Reshaping a nanobody's interface with HisH

The starting design is a 118-residue nanobody set against HisH, a subunit of imidazole glycerol phosphate synthase. Because every structure and outcome here is a model prediction, experiments might show something different.

Target sequence: MTHTAIVHLGAGNTASVLFALERLGADARITADPVEIAEAERLVLPGVGAAGYAMEQMAALGLTDIIKGFERPLLGLCLGQQLLFAESEENGGASMLGFIPGRVTRMPVRDDLPVPHMGWSQLHNLEDDPLLQGVVEGDYAYFVHSYACPDTPATIACADYGAEVPAMVRTGNRWGCQFHPERSAKAGARILKNFLELPA

Starting nanobody: QVQLVESGGGLVQAGGSLRLSCAASGSTFDLIYMGWYRQAPGKERELVAAINDDGDMRYYADSVKGRFTISRDNAKNTVYLQMNSLKPEDTAVYYCAAEDFFRFRLYWGQGTQVTVSS

Modelled complex:
């Protein structure tokens, strides 16, 4: 097994993730095939849109238990980070993968800080983690999101958007980024490269 | 804003060929890829082929690999999908899509019907 599976849950941004991984030399494939996902060396869980829709698509494709049981490195991007949590308040509520306890909630609107959080924000409070090797305090990442994960012991990096936003999380072999590393220039590319270099 | 206009769809016999075109206009310099999705009745849209802004990276779904070729003409901001050895299973509405780097938004064309008869 020498490939990275990018899970396809419908009309999402999977081509840009594929191209970013291929520029780093990865053998990556966009797939919704349960066998291919179960056998992959690494899994990328991308997502755009609502948590409930993503979970419904995952179930309809027969992927929920396979993703829950995946023990090799997994990286969730944007919505994919949020799916690692137990629940989201989005669109009246949704139960999600539940690897990390807690509820994803809509970010409060603050003076001069619109929702969604959209733009470049600096990473800080970086934990010593394999995915953060070569990433330094103050590096910029690109964010587009209206909902935020709660701060938990799983948080390994933060960004400031009126309040602390968990920018990266980890539990076991499962990581998440609230930002889009495929669009985060040098720092984003480094994080993806570190993910690809994890022992599988 | 970005507008996408598809052309080239139609009715074709199995084994035949069609060439789809998608012309992009508006604020196109921020686009990170363009591609083709297709949607048969009652099914989800699926990504068929994609090409990055430089044209040096291309993606094809397994169901079309070896039969379809995506290309682009950056002078015209136009992406093409050459579809050879067409099968009835390729029957669908084909949508051009493009993604904006900064706004994280897929722009869609209105779709063009491809019908492959046996």
């Amino acid at each position: 097994m020498t490939h990275t599976a990018i899970v396809h849950l419908g009309a999402g941004n999977t081509a840009s993730v594929l191209f970013a991984l291929e520029r780093l030399g990865a053998d990556a494939r966009i797939t919704a095939d349960p066998v291919e996902i179960a056998e992959a060396e690494r899994l990328v869980l991308p997502g755009v849109g609502a948590a409930g829709y993503a979970m419904e698509q995952m179930a309809a494709l027969g992927l929920t238990d396979i993703i829950k049981g995946f023990e090799r490195p997994l990286l969730g991007l944007c919505l994919g980070q949020q799916l690692l949590f137990a629940e989201s308040e989005e669109n009246g509520g949704a139960s999600m993968l539940g690897f990390i306890p807690g509820r994803v909630t809509r970010m409060p609107v603050r003076d001069d800080l619109p929702v969604p959080h959209m733009g470049w924000s600096q990473l800080h409070n970086l934990e010593d983690d394999p995915l953060l090797q070569g990433v330094v305090e103050g590096d910029y990442a690109y964010f587009v999101h209206s909902y935020a994960c709660p701060d938990t012991p799983a948080t390994i990096a933060c960004a400031d958007y009126g309040a602390e936003v968990p920018a990266m999380v980890r539990t076991g072999n499962r990581w998440g980024c609230q930002f889009h590393p495929e669009r985060s220039a040098k720092a984003g590319a480094r994080i993806l490269k570190n993910f690809l270099e994890l022992p599988a | 804003q970005v507008q996408l206009v598809e052309s080239g769809g139609g009715l074709v016999q199995a084994g035949g060929s069609l060439r789809l075109s998608c012309a992009a206009s508006g604020s196109t310099f921020d686009l990170i890829y363009m591609g083709w999705y297709r949607q048969a009745p009652g099914k989800e849209r699926e990504l068929v082929a994609a090409i990055n802004d430089d044209g040096d990276m291309r993606y094809y779904a397994d169901s079309v690999k070896g039969r379809f070729t995506i290309s682009r003409d950056n002078a015209k901001n136009t992406v093409y999908l050459q579809m050879n050895s067409l099968k009835p299973e390729d029957t669908a509405v084909y949508y051009c899509a493009a993604e904006d780097f900064f706004r994280f938004r897929l722009y869609w064309g209105q779709g063009t019907q491809v019908t492959v008869s046996s």

Residues are numbered sequentially along each chain, without an antibody numbering scheme. The nanobody's Y33 in CDR1 and A50, N52, M57 and Y59 in CDR2 gather around F19, on a target helix. In CDR3, E99 forms a salt bridge with the target's R183, F104 lies against the target's V144, H180 and R183, and the backbone hydrogen-bonds to R183 and Y142. Framework residues Y37 and W108 meet the target loop at A11 and G12. All mutations are in the nanobody, and each variant is built on and compared with the running best, initially this design.

For the F104M variant, binding to the target probably improves. This CDR3 residue keeps the target's H180 and R183 and trades V144 for Y142 and E182, perhaps because flexible methionine fits the site more easily than a rigid ring. The binder's Y37 and L106 also gain packing on the target's A11 and G12, respectively, although E99 loses its hydrogen bond to N13. F104M is carried forward.

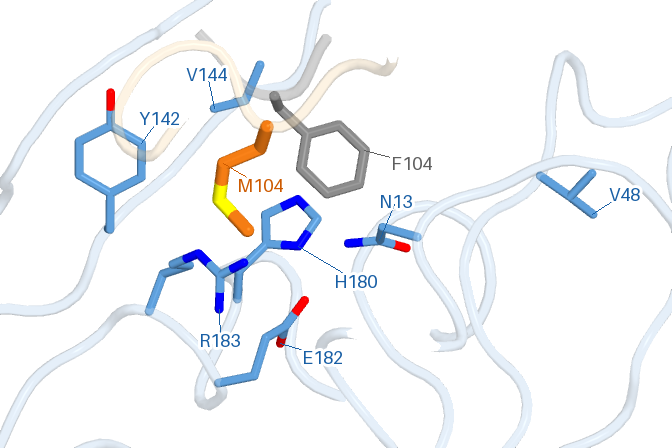
F104M beside target residues Y142, V144, H180, E182 and R183, with the old side chain gray, the new one orange and the target's residues blue. Here and below, any dashes link polar atoms that lie close in one sampled model; a bond that most other predictions lack is treated as absent in the text.

The predicted effect of N52D/Y59L on binding is severely detrimental. Both original CDR2 residues rest on the target's F19, and Y59 also covers L18 and I30. The variant has no reliable docked arrangement. A new charge beside a hydrophobic ring could be responsible, as could the loss of tyrosine's broad face.

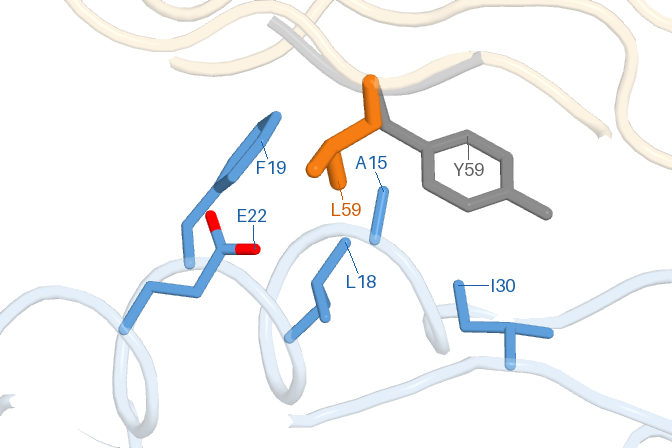
Y59L overlaid on the earlier pose, near target residues L18, F19 and I30.

A50V/M104W, applied to this binder, is predicted to yield a much looser binder, whose position on the target is uncertain. A50 sits against the target's F19, and M104 among Y142, H180, E182 and R183. Both replacements add bulk, so crowding at either site is plausible.

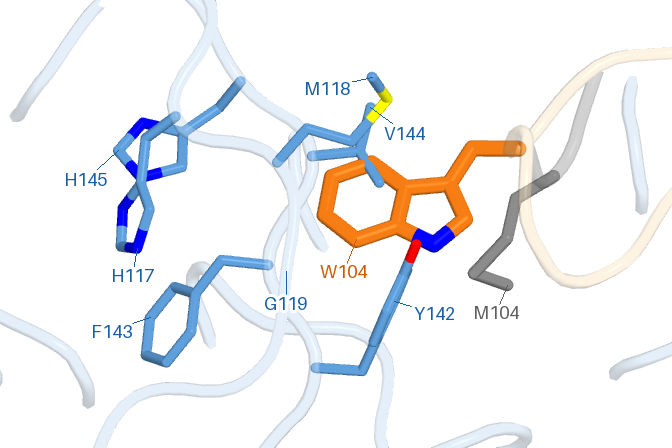
M104W overlaid on the earlier pose, near target residues M118, Y142 and V144.

In the R103N variant, the modelled bond with the target is about as strong as in the running best. Arginine at this CDR3 position only grazes the target's V144, and asparagine only grazes M118 and V144, while the binder's Y33 slips off S16. The positive charge appears to contribute little. The running best keeps R103.

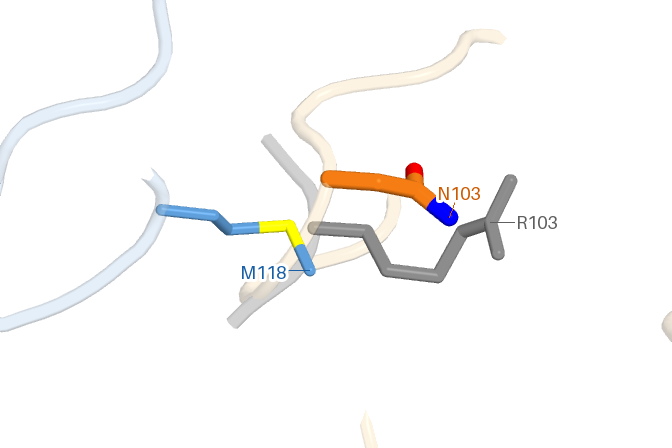
R103N near the target's M118.

As a result of M57W, predicted affinity toward the target is lost. Methionine in CDR2 lies along the target's F19, E22 and R23, whereas tryptophan keeps only E22 and R23. The binder's N52 also leaves F19, and Y37 loses its packing on A11 and its hydrogen bond to the G12 backbone. New contacts from CDR3 to the target's N13 and Y142 apparently cannot compensate for this shift, and M57 stays.

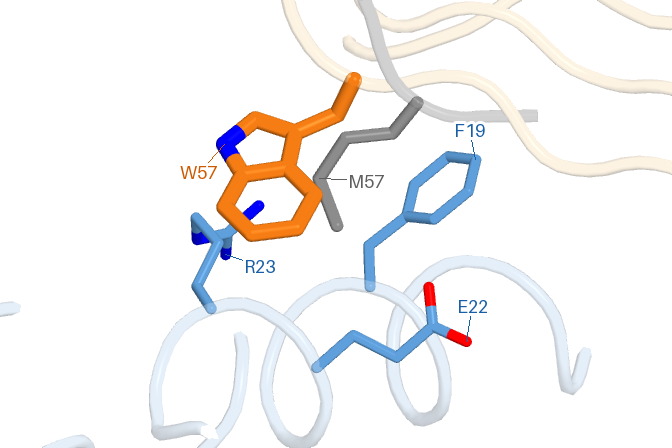
M57W with target residues F19, E22 and R23.

For the Y59A/L106T variant, binding probably deteriorates sharply, and no dependable pose emerges. Alanine removes the ring covering the target's L18, F19 and I30, while threonine shortens the CDR3 side chain resting on G12. Both give up hydrophobic surface, and their effects cannot be separated here.

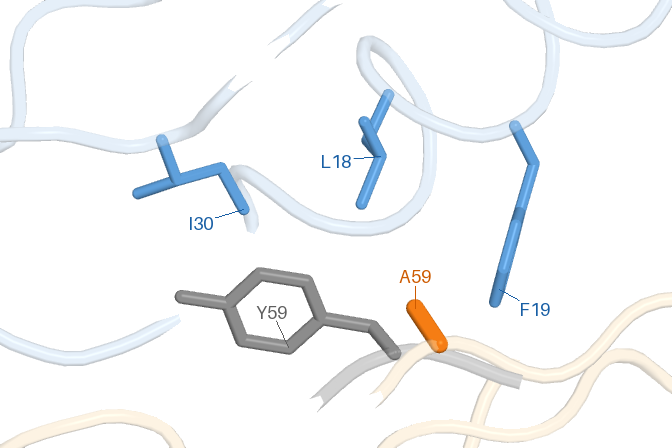
Y59A with target residues L18, F19 and I30.

The computed effect of M104E on binding is roughly neutral. Glutamate replaces methionine's broad packing with a contact on the target's V144 and a hydrogen bond to H180. Elsewhere, the binder's F101 gains the target's W120 and Y142, but I32 leaves R183 and E99 approaches the like-charged E182. Gains and losses seem to cancel, so M104 is retained.

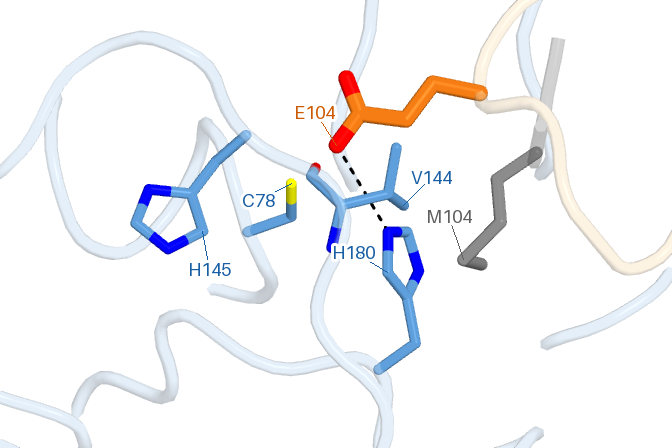
M104E near target residues V144 and H180, with the old binder overlaid on the new pose.

Y59F is expected to yield a far looser binder, which the model cannot place with confidence. Phenylalanine keeps the ring that lies on the target's L18, F19 and I30 and lacks only the hydroxyl. Y59 shows no hydrogen bond to the target, so the contacts do not explain the loss. Still, this single mutation suggests that tyrosine itself matters here.

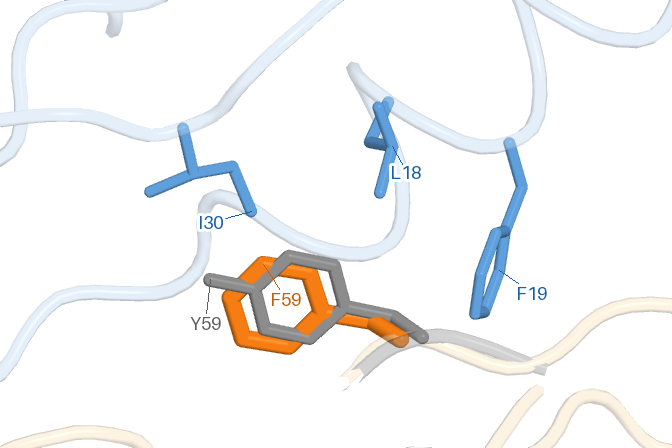
Y59F with target residues L18, F19 and I30.

In the I32V variant, the predicted bond with the target is stronger than in the running best. This CDR1 residue packs against the target's R183 both before and after losing one carbon, so the contacts offer no clear reason for the gain. I32V joins F104M in the running best.

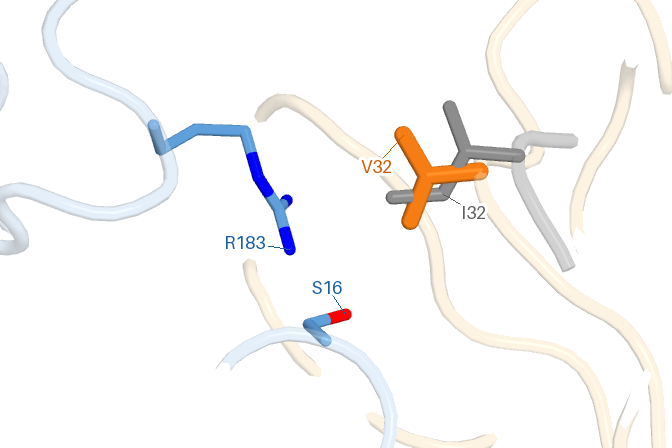
I32V near target residues S16 and R183.

As a result of M57Y/E99Y, predicted affinity falls steeply, and the pose becomes uncertain. In the running best, E99 packs on the target's N13, hydrogen-bonds to S16 and pairs with R183. Neutral tyrosine cannot form that salt bridge. The other mutation again puts a ring in place of the methionine beside F19, so either could be costly.

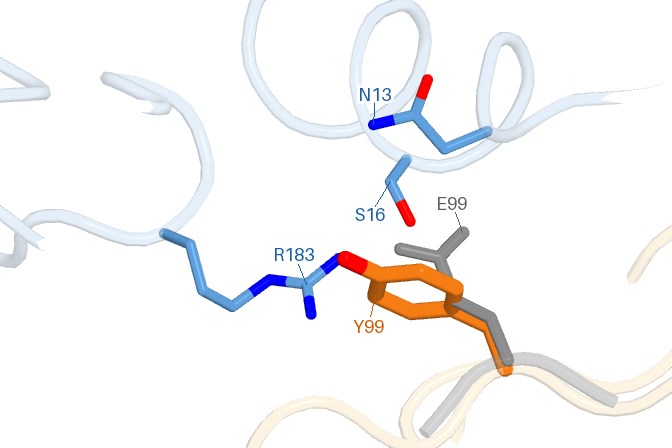
E99Y overlaid on the earlier pose, with target residues N13, S16 and R183.

For the Y59L/E99S variant, binding probably deteriorates greatly, with no convincing pose. Leucine replaces the tyrosine over the target's hydrophobic patch at F19, and serine removes the charge facing R183. Since Y59F is so damaging alone, position 59 might account for this result without any contribution from E99S.

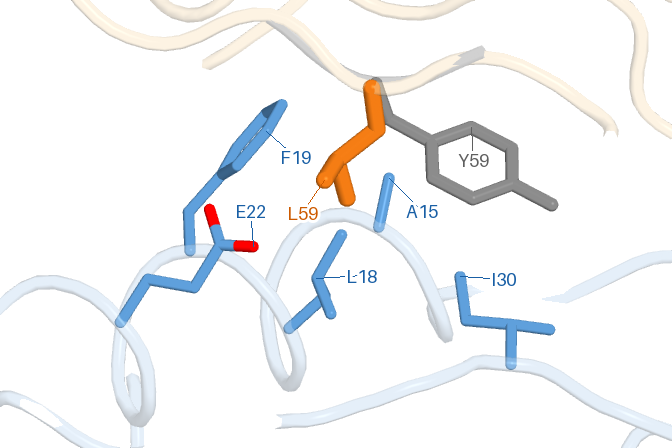
Y59L overlaid on the earlier pose, beside target residues L18, F19 and I30.

The modelled effect of D54E/R103L on binding is favorable. Position 54 in CDR2 makes no lasting target contact with either acid. At 103, arginine's glancing touch becomes leucine's firm packing on the target's M118. That hydrophobic pairing is a plausible explanation, though neither mutation is tested alone. Both are carried forward.

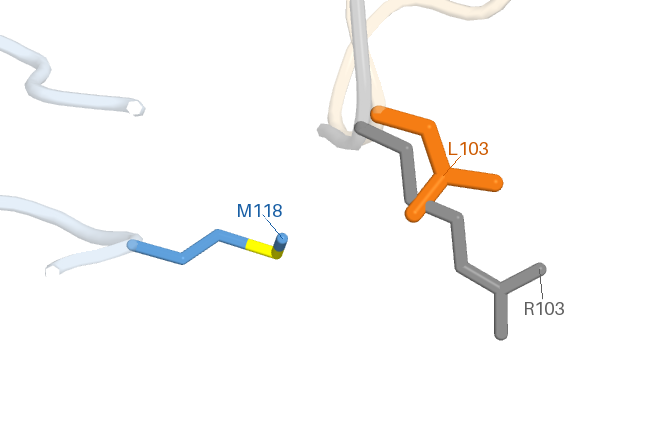
R103L beside the target's M118.

I51A/L103I is predicted to yield a looser binder. Position 51 in CDR2 only brushes the target's F19 either way, while isoleucine at 103 merely skims M118 and V144. Branching nearer the backbone may keep it from packing as leucine does, although I51A could also weaken the nanobody's own core. The running best is unchanged.

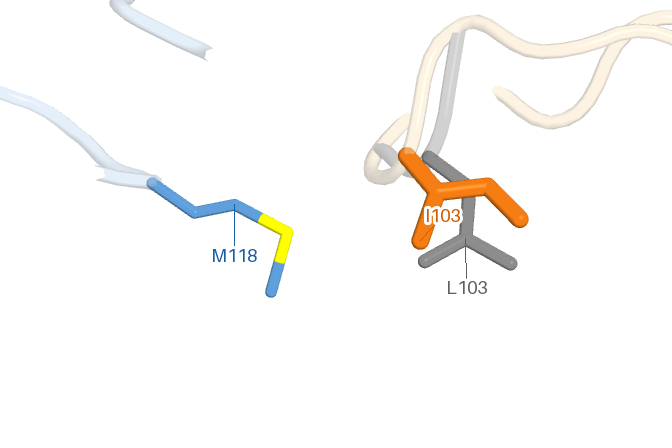
L103I beside the target's M118.

In the I51Y/M57D variant, the computed bond is far weaker than in the running best, and no trustworthy pose is found. Aspartate puts a short, charged side chain where methionine spans the target's F19, E22 and R23, and might be repelled by E22. Tyrosine adds bulk at a position that scarcely reaches the target and could distort CDR2.

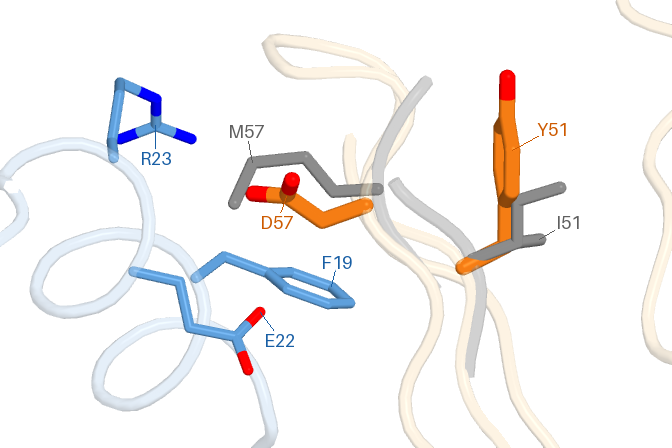
M57D and I51Y overlaid on the earlier pose, with target residues F19, E22 and R23.

As a result of Y33G/M104V, predicted affinity is gained. Glycine gives up tyrosine's packing on the target's T14, A15, S16 and F19, along with a hydrogen bond to the A15 backbone. Valine keeps the target's V144, H180 and R183, drops Y142 and E182, and adds N13, while the binder's L106 gains packing on G12. Smaller side chains may let the surfaces settle together, but neither mutation can be credited separately. Both enter the running best.

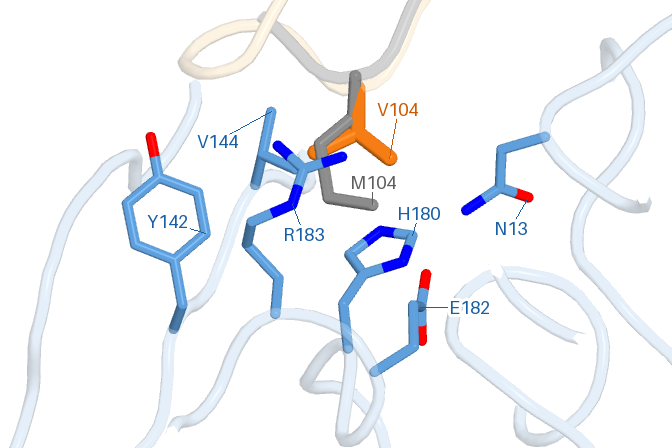
M104V among target residues N13, Y142, V144, H180, E182 and R183.

For the L103P variant, binding probably deteriorates badly. Proline still packs on the target's M118, and the binder's F102 and V104 gain W120 and Y142, respectively. However, the backbone hydrogen bond from F102 to Y142 disappears. Proline restricts backbone geometry and may bend CDR3 out of the shape that bond requires. L103 stays.

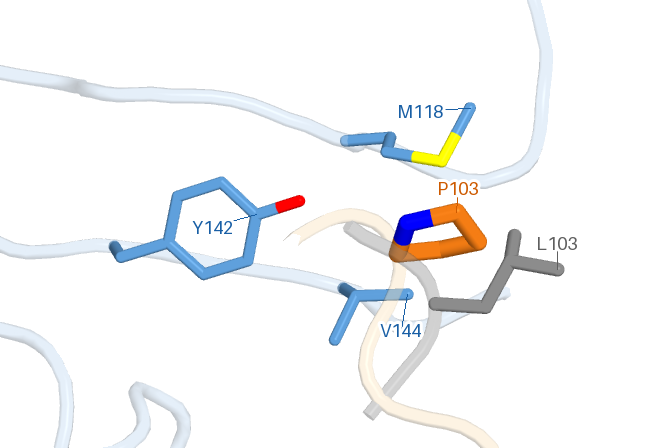
L103P with target residues M118, Y142 and V144.

The predicted effect of L106Q on binding is strongly detrimental. Leucine rests on the target's A11 and G12, whereas glutamine moves to N13 and hydrogen-bonds to its backbone. The binder's Y37 likewise leaves A11 and G12 for N13, and Y59 loses I30. Despite new framework contacts from E44 and L47, the polar side chain seems to pull the interface into a poorer arrangement.

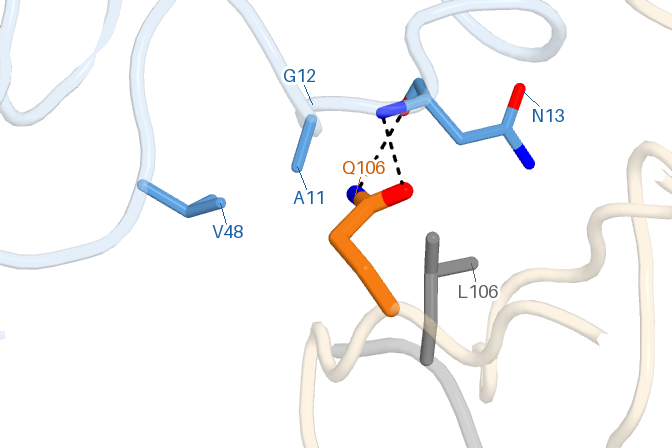
L106Q with target residues A11, G12 and N13.

The best design overall is therefore the Y33G/M104V variant, which differs from the start by I32V/Y33G/D54E/R103L/F104V. It has a confidently modelled interface and is predicted to bind far better than the starting nanobody.

Final sequence: QVQLVESGGGLVQAGGSLRLSCAASGSTFDLVGMGWYRQAPGKERELVAAINDEGDMRYYADSVKGRFTISRDNAKNTVYLQMNSLKPEDTAVYYCAAEDFFLVRLYWGQGTQVTVSS

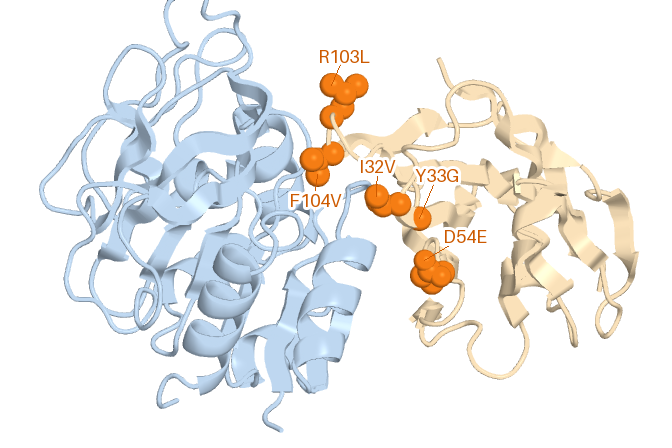
The whole final complex, with the target pale blue, the binder pale orange and the side chains that differ from the start as orange spheres.

Against this target, the predictions favor covering the hydrophobic patch around F19 with the binder's tyrosine at 59 and flexible methionine at 57, supported by A50 and N52. On the CDR3 side, they favor leucine at 103 against the target's M118, a compact valine at 104 (paired with glycine at 33) and leucine at 106, which joins Y37 on the target's A11 and G12. Valine is preferred to isoleucine at 32. The best design also keeps E99 paired with the target's R183 and the backbone hydrogen bonds to R183 and Y142, though E99 is never tested alone. The changes to avoid are replacing Y59, even with phenylalanine, and placing tryptophan at 57, proline at 103 or glutamine at 106.